Student: The target is LYR motif-containing protein 2, from Noctuoidea: MSTKLPKKTLHLKQFLLRQEVLKLYRDIFRTLRHVKDEANKAEMADWARIDFKNNMHETDEATIKNMLHYGKKSLKDLQQLTGYTKKS

The starting nanobody, numbered sequentially like the target, is: QVQLQESGGGLVQAGGSLRLSCTTSGFNSSLYPMSWFRQAPGEEREFVGAIGWLFGSTYYADSVKGRFTISRDNAKNTFYLQMNSLKTEDTAVYYCAAGRPRSIPSDDYDYWGQGTQVTVSS

The predicted pose of the binder on its target:
């Protein structure tokens, strides 16, 4: 079954939510650089790329908000693991 | 030390339901992809499904889609497999695994549980 996006694929809210997702992506990978175990770092990065790839085309606002909520908690956990925060 | 321990296996009639648990310790399981695999006697290990660490997205083998549901409770360090509409073909030892997949599905994992037997009778 082919998936055809609506004629109007993004509303302003969806555009802003997508920018938040992209910011989260950058913050995750910036923080991942501080994981000391290189094999663990590579593994986490590979899975993060898979999760982003499989979810990057999501258009449902409620689903995107849930993804952001979950992902921000994951970022906090990663920051605690690494001791790194974005303030630099 | 990293440990994964499966539980919840048992004997169930076809059409029934069963929930498996995988309890983790020795690492922050919320930051690891977690997977379920199964192996029937004389067969190769088969991917069942996985949950990613970043968004908690779930991924399933075609043979179990719509019947099995993966979830996690990070507060309890526990990873679940809810199995519904069970078939005799689902009979296997079920394993949870953590770490190092390069693609989904993958069986190249760093940590494995001991397995729990699921037997589906007709």
């Amino acid at each position: 079954m082919s998936t055809k996006l609506p004629k109007k694929t993004l509303h302003l809210k969806q555009f802003l939510l997508r920018q938040e997702v992209l910011k989260l992506y950058r913050d995750i990978f910036r923080t991942l650089r501080h994981v000391k175990d290189e094999a663990n770092k590579a593994e986490m990065a590979d899975w993060a790329r898979i999760d982003f790839k499989n979810n990057m085309h999501e258009t449902d606002e409620a689903t995107i908000k849930n993804m952001l909520h979950y992902g921000k908690k994951s970022l906090k956990d990663l920051q605690q693991l690494t001791g790194y925060t974005k303030k630099s | 030390q990293v440990q994964l321990q499966e539980s919840g296996g048992g004997l169930v009639q076809a059409g029934g339901s069963l929930r498996l648990s995988c309890t983790t310790s020795g690492f922050n399981s919320s930051l690891y992809p977690m997977s379920w695999f199964r192996q029937a006697p004389g067969e190769e290990r088969e991917f069942v499904g996985a949950i990613g660490w970043l968004f908690g997205s779930t991924y399933y083998a075609d043979s179990v889609k719509g019947r099995f549901t993966i979830s996690r409770d990070n507060a309890k360090n526990t990873f679940y497999l809810q199995m519904n509409s069970l078939k005799t073909e689902d009979t296997a030892v079920y394993y949870c695994a953590a770490g190092r997949p390069r693609s989904i599905p993958s069986d190249d994992y760093d940590y494995w549980g001991q397995g729990t037997q699921v037997t589906v009778s007709s």

Tutor: All structures and outcomes here are computed predictions, not measurements.

Student: What does R100→L in the binder's CDR3 do?

Tutor: The modelled interface stays about level. R100 rests against target E43 and hydrogen bonds to it through the backbone, whereas leucine lies against target W47. One contact seems to compensate for the other, and the starting design remains the running best.

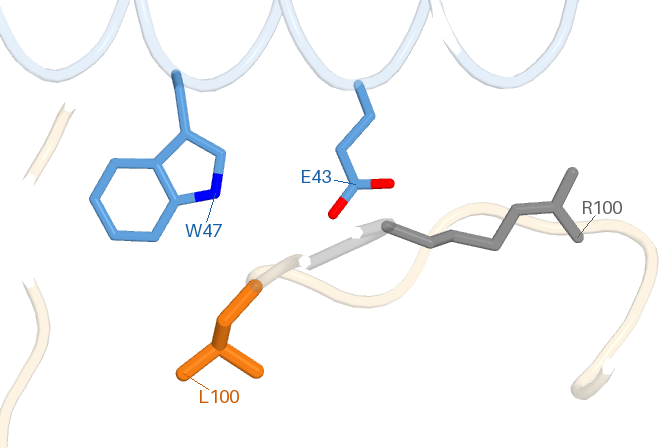
R100→L near target E43 and W47, with the old side chain overlaid in gray, the new one in orange and target residues in blue. Dashes in these pictures mark polar contacts in a single prediction; a bond that most other predictions lack is treated as absent in the text.

Student: And I51→Y in CDR2 with R102→N in CDR3?

Tutor: The modelled interface deteriorates. Neither original residue touches the target consistently, and the variant has no reliable pose, so contacts cannot explain the decline or say which change causes it.

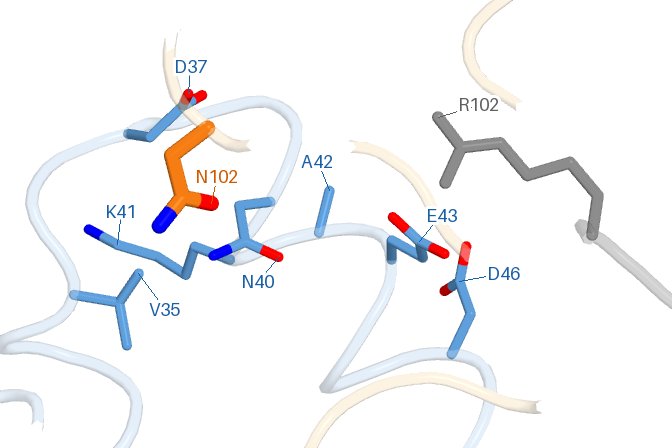
R102→N laid onto the earlier pose, near target N40, E43 and D46.

Student: What about F55→L with P101→H?

Tutor: There is little difference, and neither is kept. Binder F55, in CDR2, nestles among target L24, D51, F52, M67 and G71. Leucine keeps the backbone hydrogen bond to target D51 and meets D51, N55 and M67, though binder L54 loses target F52. Binder position 101 goes from grazing target E43 to grazing W47. A smaller hydrophobic residue appears tolerable at 55.

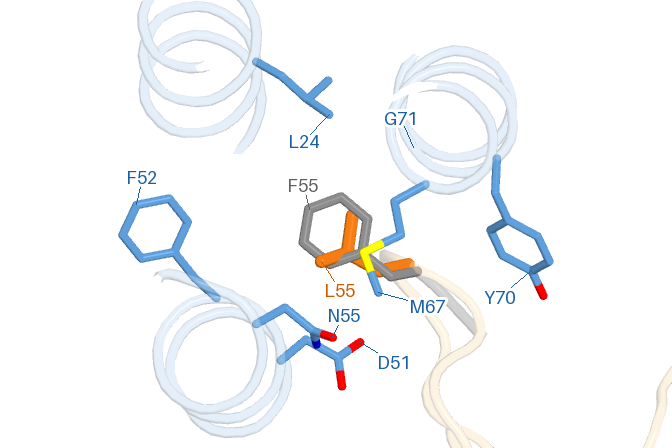
F55→L among target L24, D51, F52, N55 and M67.

Student: How does L54→D with G99→L fare?

Tutor: The modelled interface deteriorates sharply, with no dependable placement of the binder. Binder L54 sits among target I28, A48, D51 and F52, while G99 only brushes target E43. Aspartate would put a negative charge in a largely oily pocket beside another aspartate. That is a plausible cause, although the change at 99 may contribute.

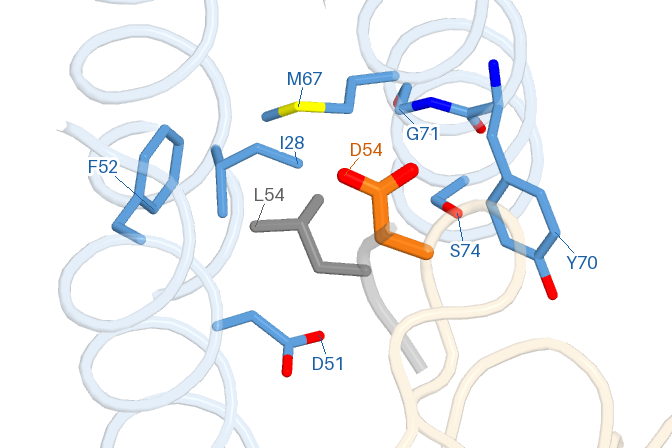
L54→D laid onto the earlier pose, near target I28, D51, F52 and S74.

Student: What happens with R102→K alone?

Tutor: The modelled interface is essentially unchanged. The binder keeps its positive charge there, and neither side chain makes a lasting contact with the target. Arginine stays.

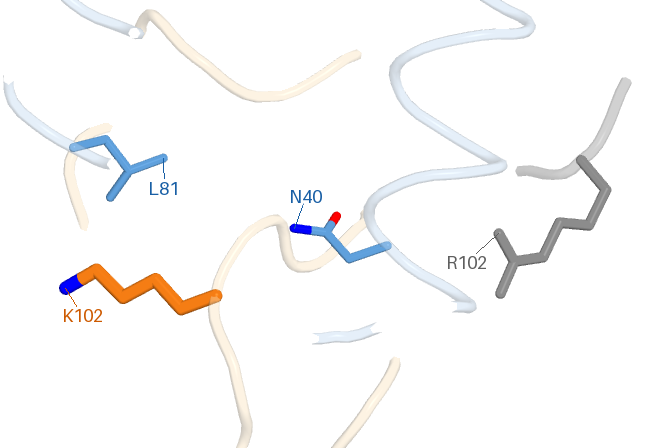
R102→K, with target N40 and L81.

Student: And Y59→T in CDR2?

Tutor: It comes out about even, so tyrosine is retained. Binder Y59 lies against target W47 and N54 and hydrogen bonds to D51, and the shorter threonine keeps none of this. Those contacts look useful but are apparently dispensable here.

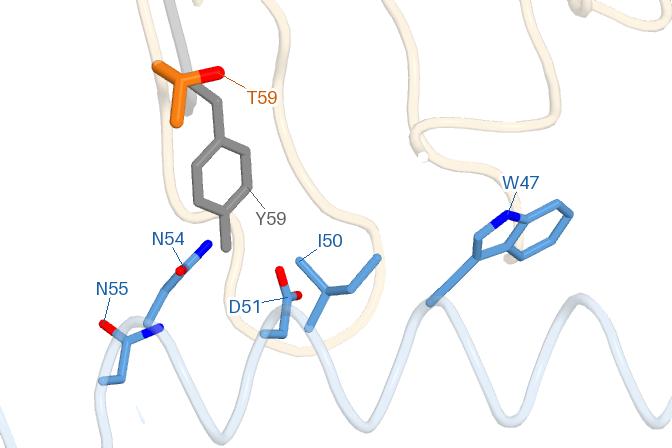
Y59→T beside target W47, D51 and N54.

Student: Suppose the variant carries G99→N and R100→N?

Tutor: The modelled interface holds steady, and both are set aside. Binder position 99 skims target E43 either way, while N100 gives up arginine's contact and backbone hydrogen bond with it. This suggests the link is worth little in the starting loop.

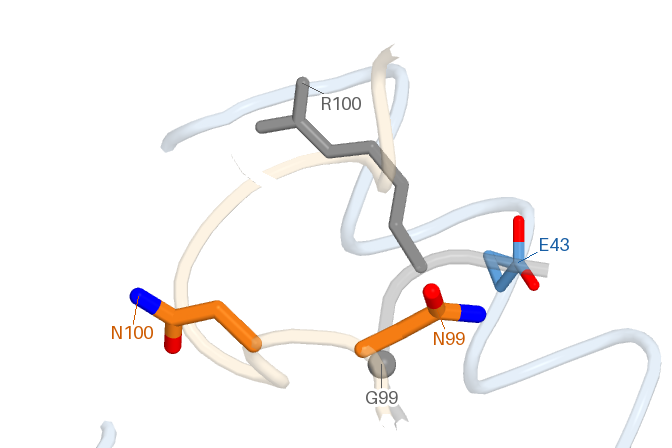
G99→N and R100→N near target E43.

Student: What does S103→R do?

Tutor: Nothing appreciable changes. Neither serine nor arginine at this CDR3 position engages the target steadily, so the added charge seems to find no partner. The start is still the running best.

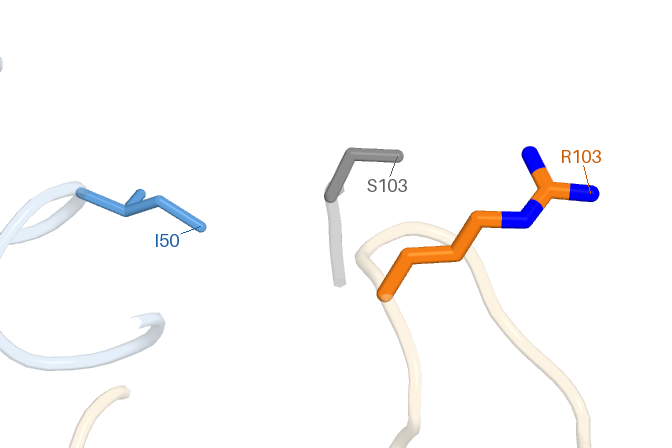
S103→R, with target I50.

Student: How about S30→T in CDR1 together with F55→H?

Tutor: With this pair the modelled interface deteriorates. Binder S30 hydrogen bonds to target D77, which threonine hardly reaches. H55 keeps target M67 but leaves phenylalanine's other partners and hydrogen bonds to target Y25, while binder L54 trades target F52 for Y25. A polar ring probably suits this hydrophobic patch less than phenylalanine or leucine does, but the two changes are not separated.

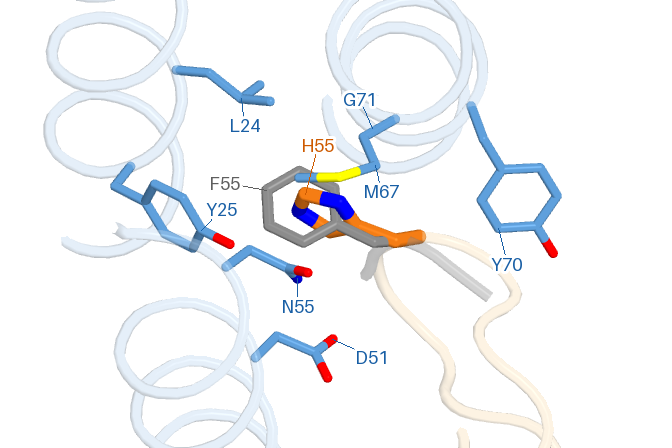
F55→H among target L24, Y25, D51 and M67.

Student: And P33→I in CDR1?

Tutor: The result is a tie, so the running best stands. Both proline and isoleucine lean on target W47. Elsewhere, binder R72 gains contact with target Y70, while binder Y59 loses target N54 and its hydrogen bond to D51, shifts that may cancel.

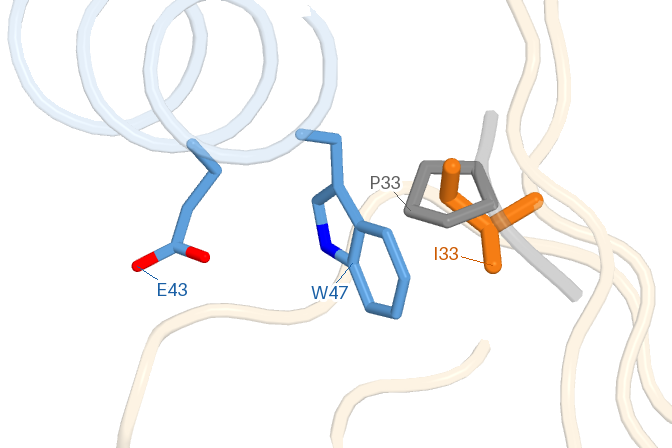
P33→I beside target W47 and E43.

Student: What if P33→I comes with P101→S?

Tutor: The modelled interface improves, and this variant becomes the running best. I33 still meets target W47, and S101 lightly touches W47 as well as the E43 that proline grazed. Binder S57 gains a hydrogen bond to target D51, though binder W53 loses target I28 and its bond to the M44 backbone, and binder Y59 loses target N54. Since P33→I alone is neutral, serine seems to matter, by itself or in combination, perhaps by freeing a backbone that proline constrains.

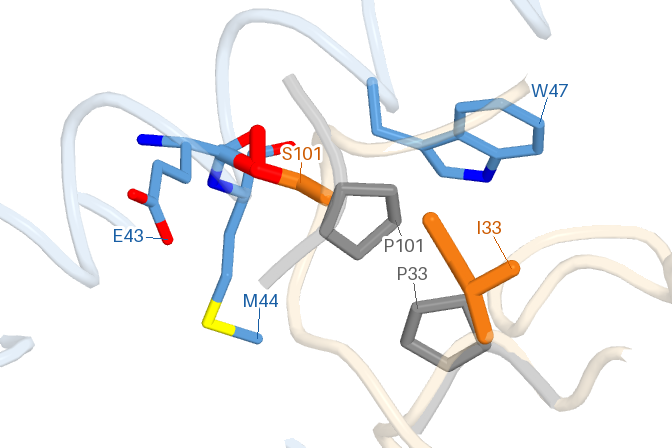
P33→I and P101→S near target E43, M44 and W47.

Student: From there, what does S101→Y do?

Tutor: The modelled interface deteriorates, so serine stays. Despite its size, tyrosine only skims target E43 and W47, as serine does, and binder R100 loses a contact it now has with target M44. The bulky ring may disturb its neighbour while adding little itself.

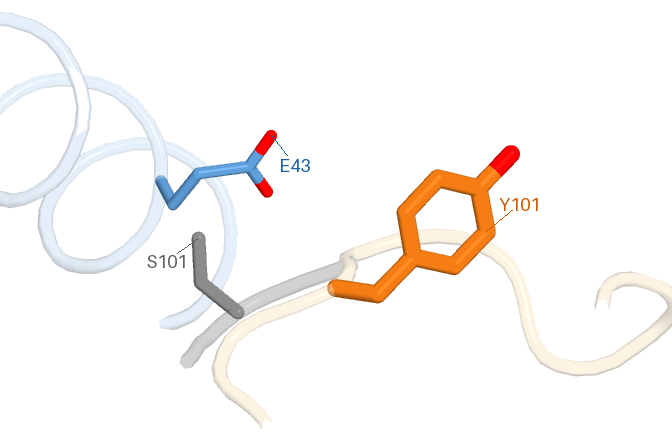
S101→Y near target E43.

Student: And F55→R with R102→N?

Tutor: There is a large deterioration in the modelled interface, and no trustworthy pose emerges. In the running best, F55 occupies the patch around target L24, F52 and M67, and R102 now rests on target E43. Burying a charge in that patch is probably costly, even with target D51 nearby. However, R102→N also appears in an earlier variant with an uncertain pose, so it may share the blame.

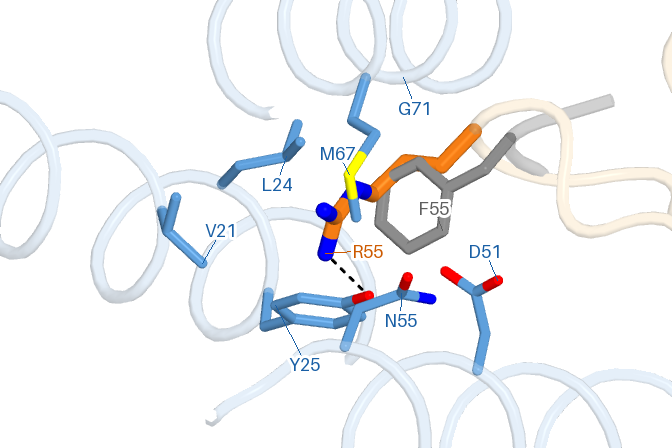
F55→R among target L24, Y25, D51 and M67.

Student: What comes of R102→K with I104→L?

Tutor: The modelled interface is much the same, and neither is adopted. Binder position 102 moves from target E43 to W47, position 104 lets go of W47, and R100 picks up E43. The loop seems merely to redistribute its contacts.

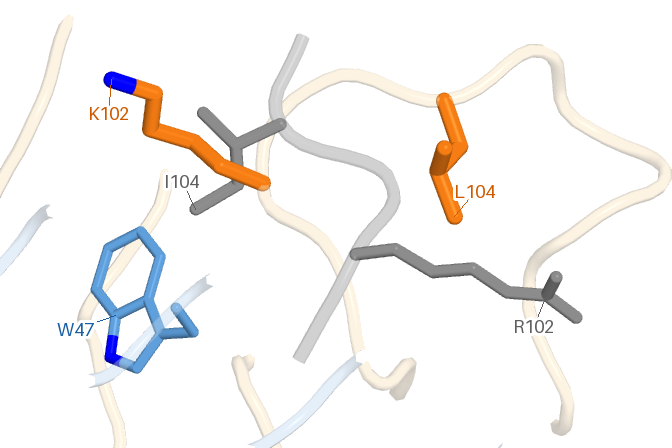
R102→K and I104→L near target W47.

Student: And R102→K with P105→T?

Tutor: This pair improves the modelled interface, and both changes join the running best. Again lysine trades target E43 for W47, binder I104 leaves W47, and binder R100 gains E43. Neither proline nor threonine at 105 has a stable target contact, so contacts do not explain the advantage over the previous variant. Replacing proline may let CDR3 settle differently, but P105→T is never tried alone.

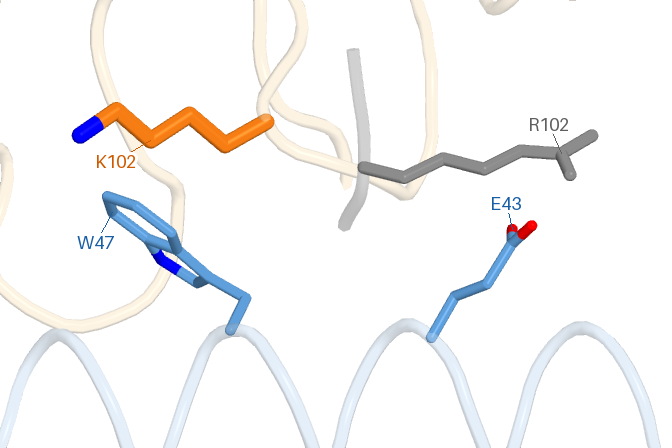
R102→K beside target E43 and W47.

Student: What about G52→L in CDR2?

Tutor: The modelled interface deteriorates, and glycine is kept. Binder G52 scarcely touches target W47 and Y70, whereas leucine presses on W47 and D51. Binder W53, Y59 and S101 gain hydrogen bonds, but W53 loses its packing against target W47 and binder L54 its packing against D51. The added bulk probably displaces these neighbours, at a cost the new bonds do not repay.

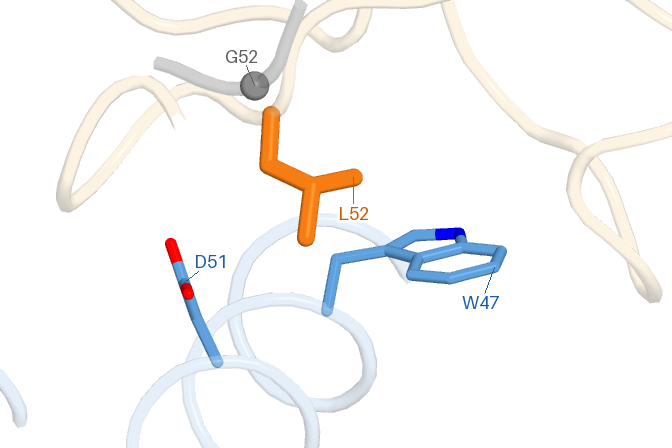
G52→L beside target W47 and D51.

Student: How does R100→L fare on the present running best?

Tutor: Here the modelled interface improves, and leucine is carried forward. It keeps arginine's contacts with target E43 and M44 and adds N40, while binder S101 gains a hydrogen bond to E43. Leucine plausibly suits methionine and the carbon portions of the polar side chains. The same change is neutral in the starting design, where proline at 101 cannot donate that bond, so its value seems to depend on the surrounding sequence.

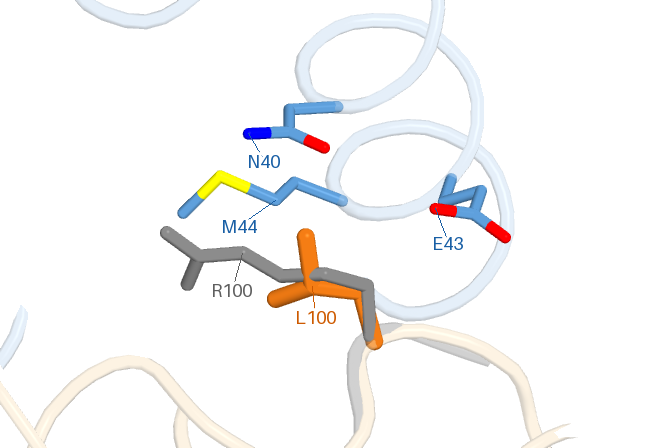
R100→L among target N40, E43 and M44.

Student: What do Y32→F in CDR1 and D110→R in CDR3 do together?

Tutor: The modelled interface deteriorates greatly, so both are dropped. Binder position 32 has no regular target contact either way, nor does D110. Arginine forms a hydrogen bond to target N40, but binder L100 loses target M44 and S101 loses its bond to target E43. The charge reversal may rearrange CDR3, though removing the tyrosine hydroxyl could also matter.

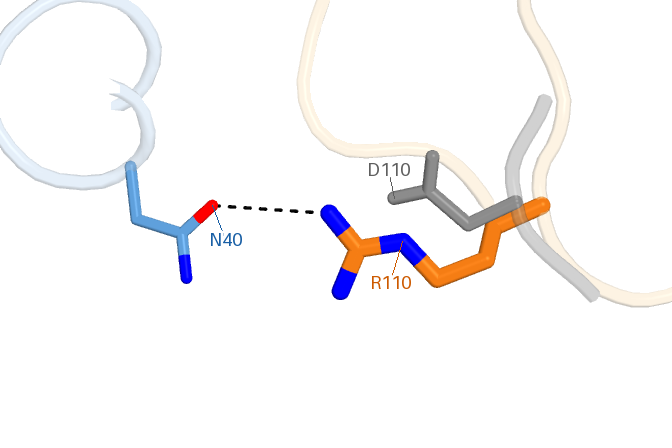
D110→R beside target N40.

Student: And N28→T in CDR1?

Tutor: It brings a steep deterioration of the modelled interface. Binder N28 just brushes target D77, and threonine has no steady contact. Binder W53, Y59 and R72 gain contacts, while S101 loses its bond to target E43 and K102 leaves target W47. The local contact hardly explains so large an effect; asparagine may help shape CDR1 and so the way the binder sits.

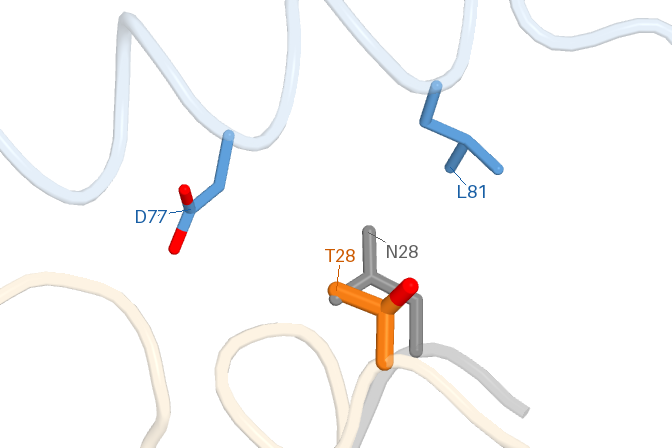
N28→T near target D77 and L81.

Student: Which design is best overall?

Tutor: The one carrying P33→I, R100→L, P101→S, R102→K and P105→T. Its modelled interface is confidently predicted and greatly improved over the start. Its sequence is: QVQLQESGGGLVQAGGSLRLSCTTSGFNSSLYIMSWFRQAPGEEREFVGAIGWLFGSTYYADSVKGRFTISRDNAKNTFYLQMNSLKTEDTAVYYCAAGLSKSITSDDYDYWGQGTQVTVSS

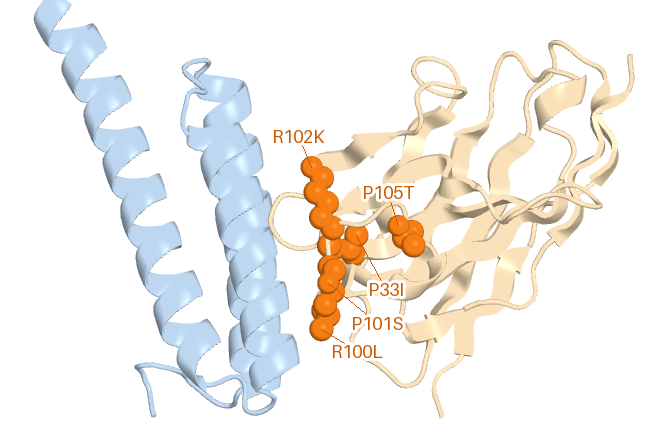
The final complex, with the target pale blue, the binder pale orange and side chains that differ from the start as orange spheres.

Student: So what does this target want from a binder?

Tutor: The predictions favor a hydrophobic CDR2 tip against the target's helices: binder W53 on target M44 and W47, L54 among target I28, A48 and F52, and F55 by target L24 and M67, where leucine also seems tolerated. Backbone hydrogen bonds tie this tip to target S74 and D51. Around it, binder L31 covers target L78 and L81, and binder I33, Y59 and K102 gather around target W47. Small polar residues, binder S30, S57 and S101, hydrogen bond to the target's acidic D77, D51 and E43 respectively. In CDR3, leucine at 100 is favored once the other four changes, including both CDR3 proline replacements, are present.

On the binder, the predictions argue against bulk at 52 or tyrosine at 101, and for keeping N28 despite its faint contact. Less certainly, because those changes come in pairs, they disfavor charged or polar residues at 54 and 55, asparagine at 102 and a reversed charge at 110.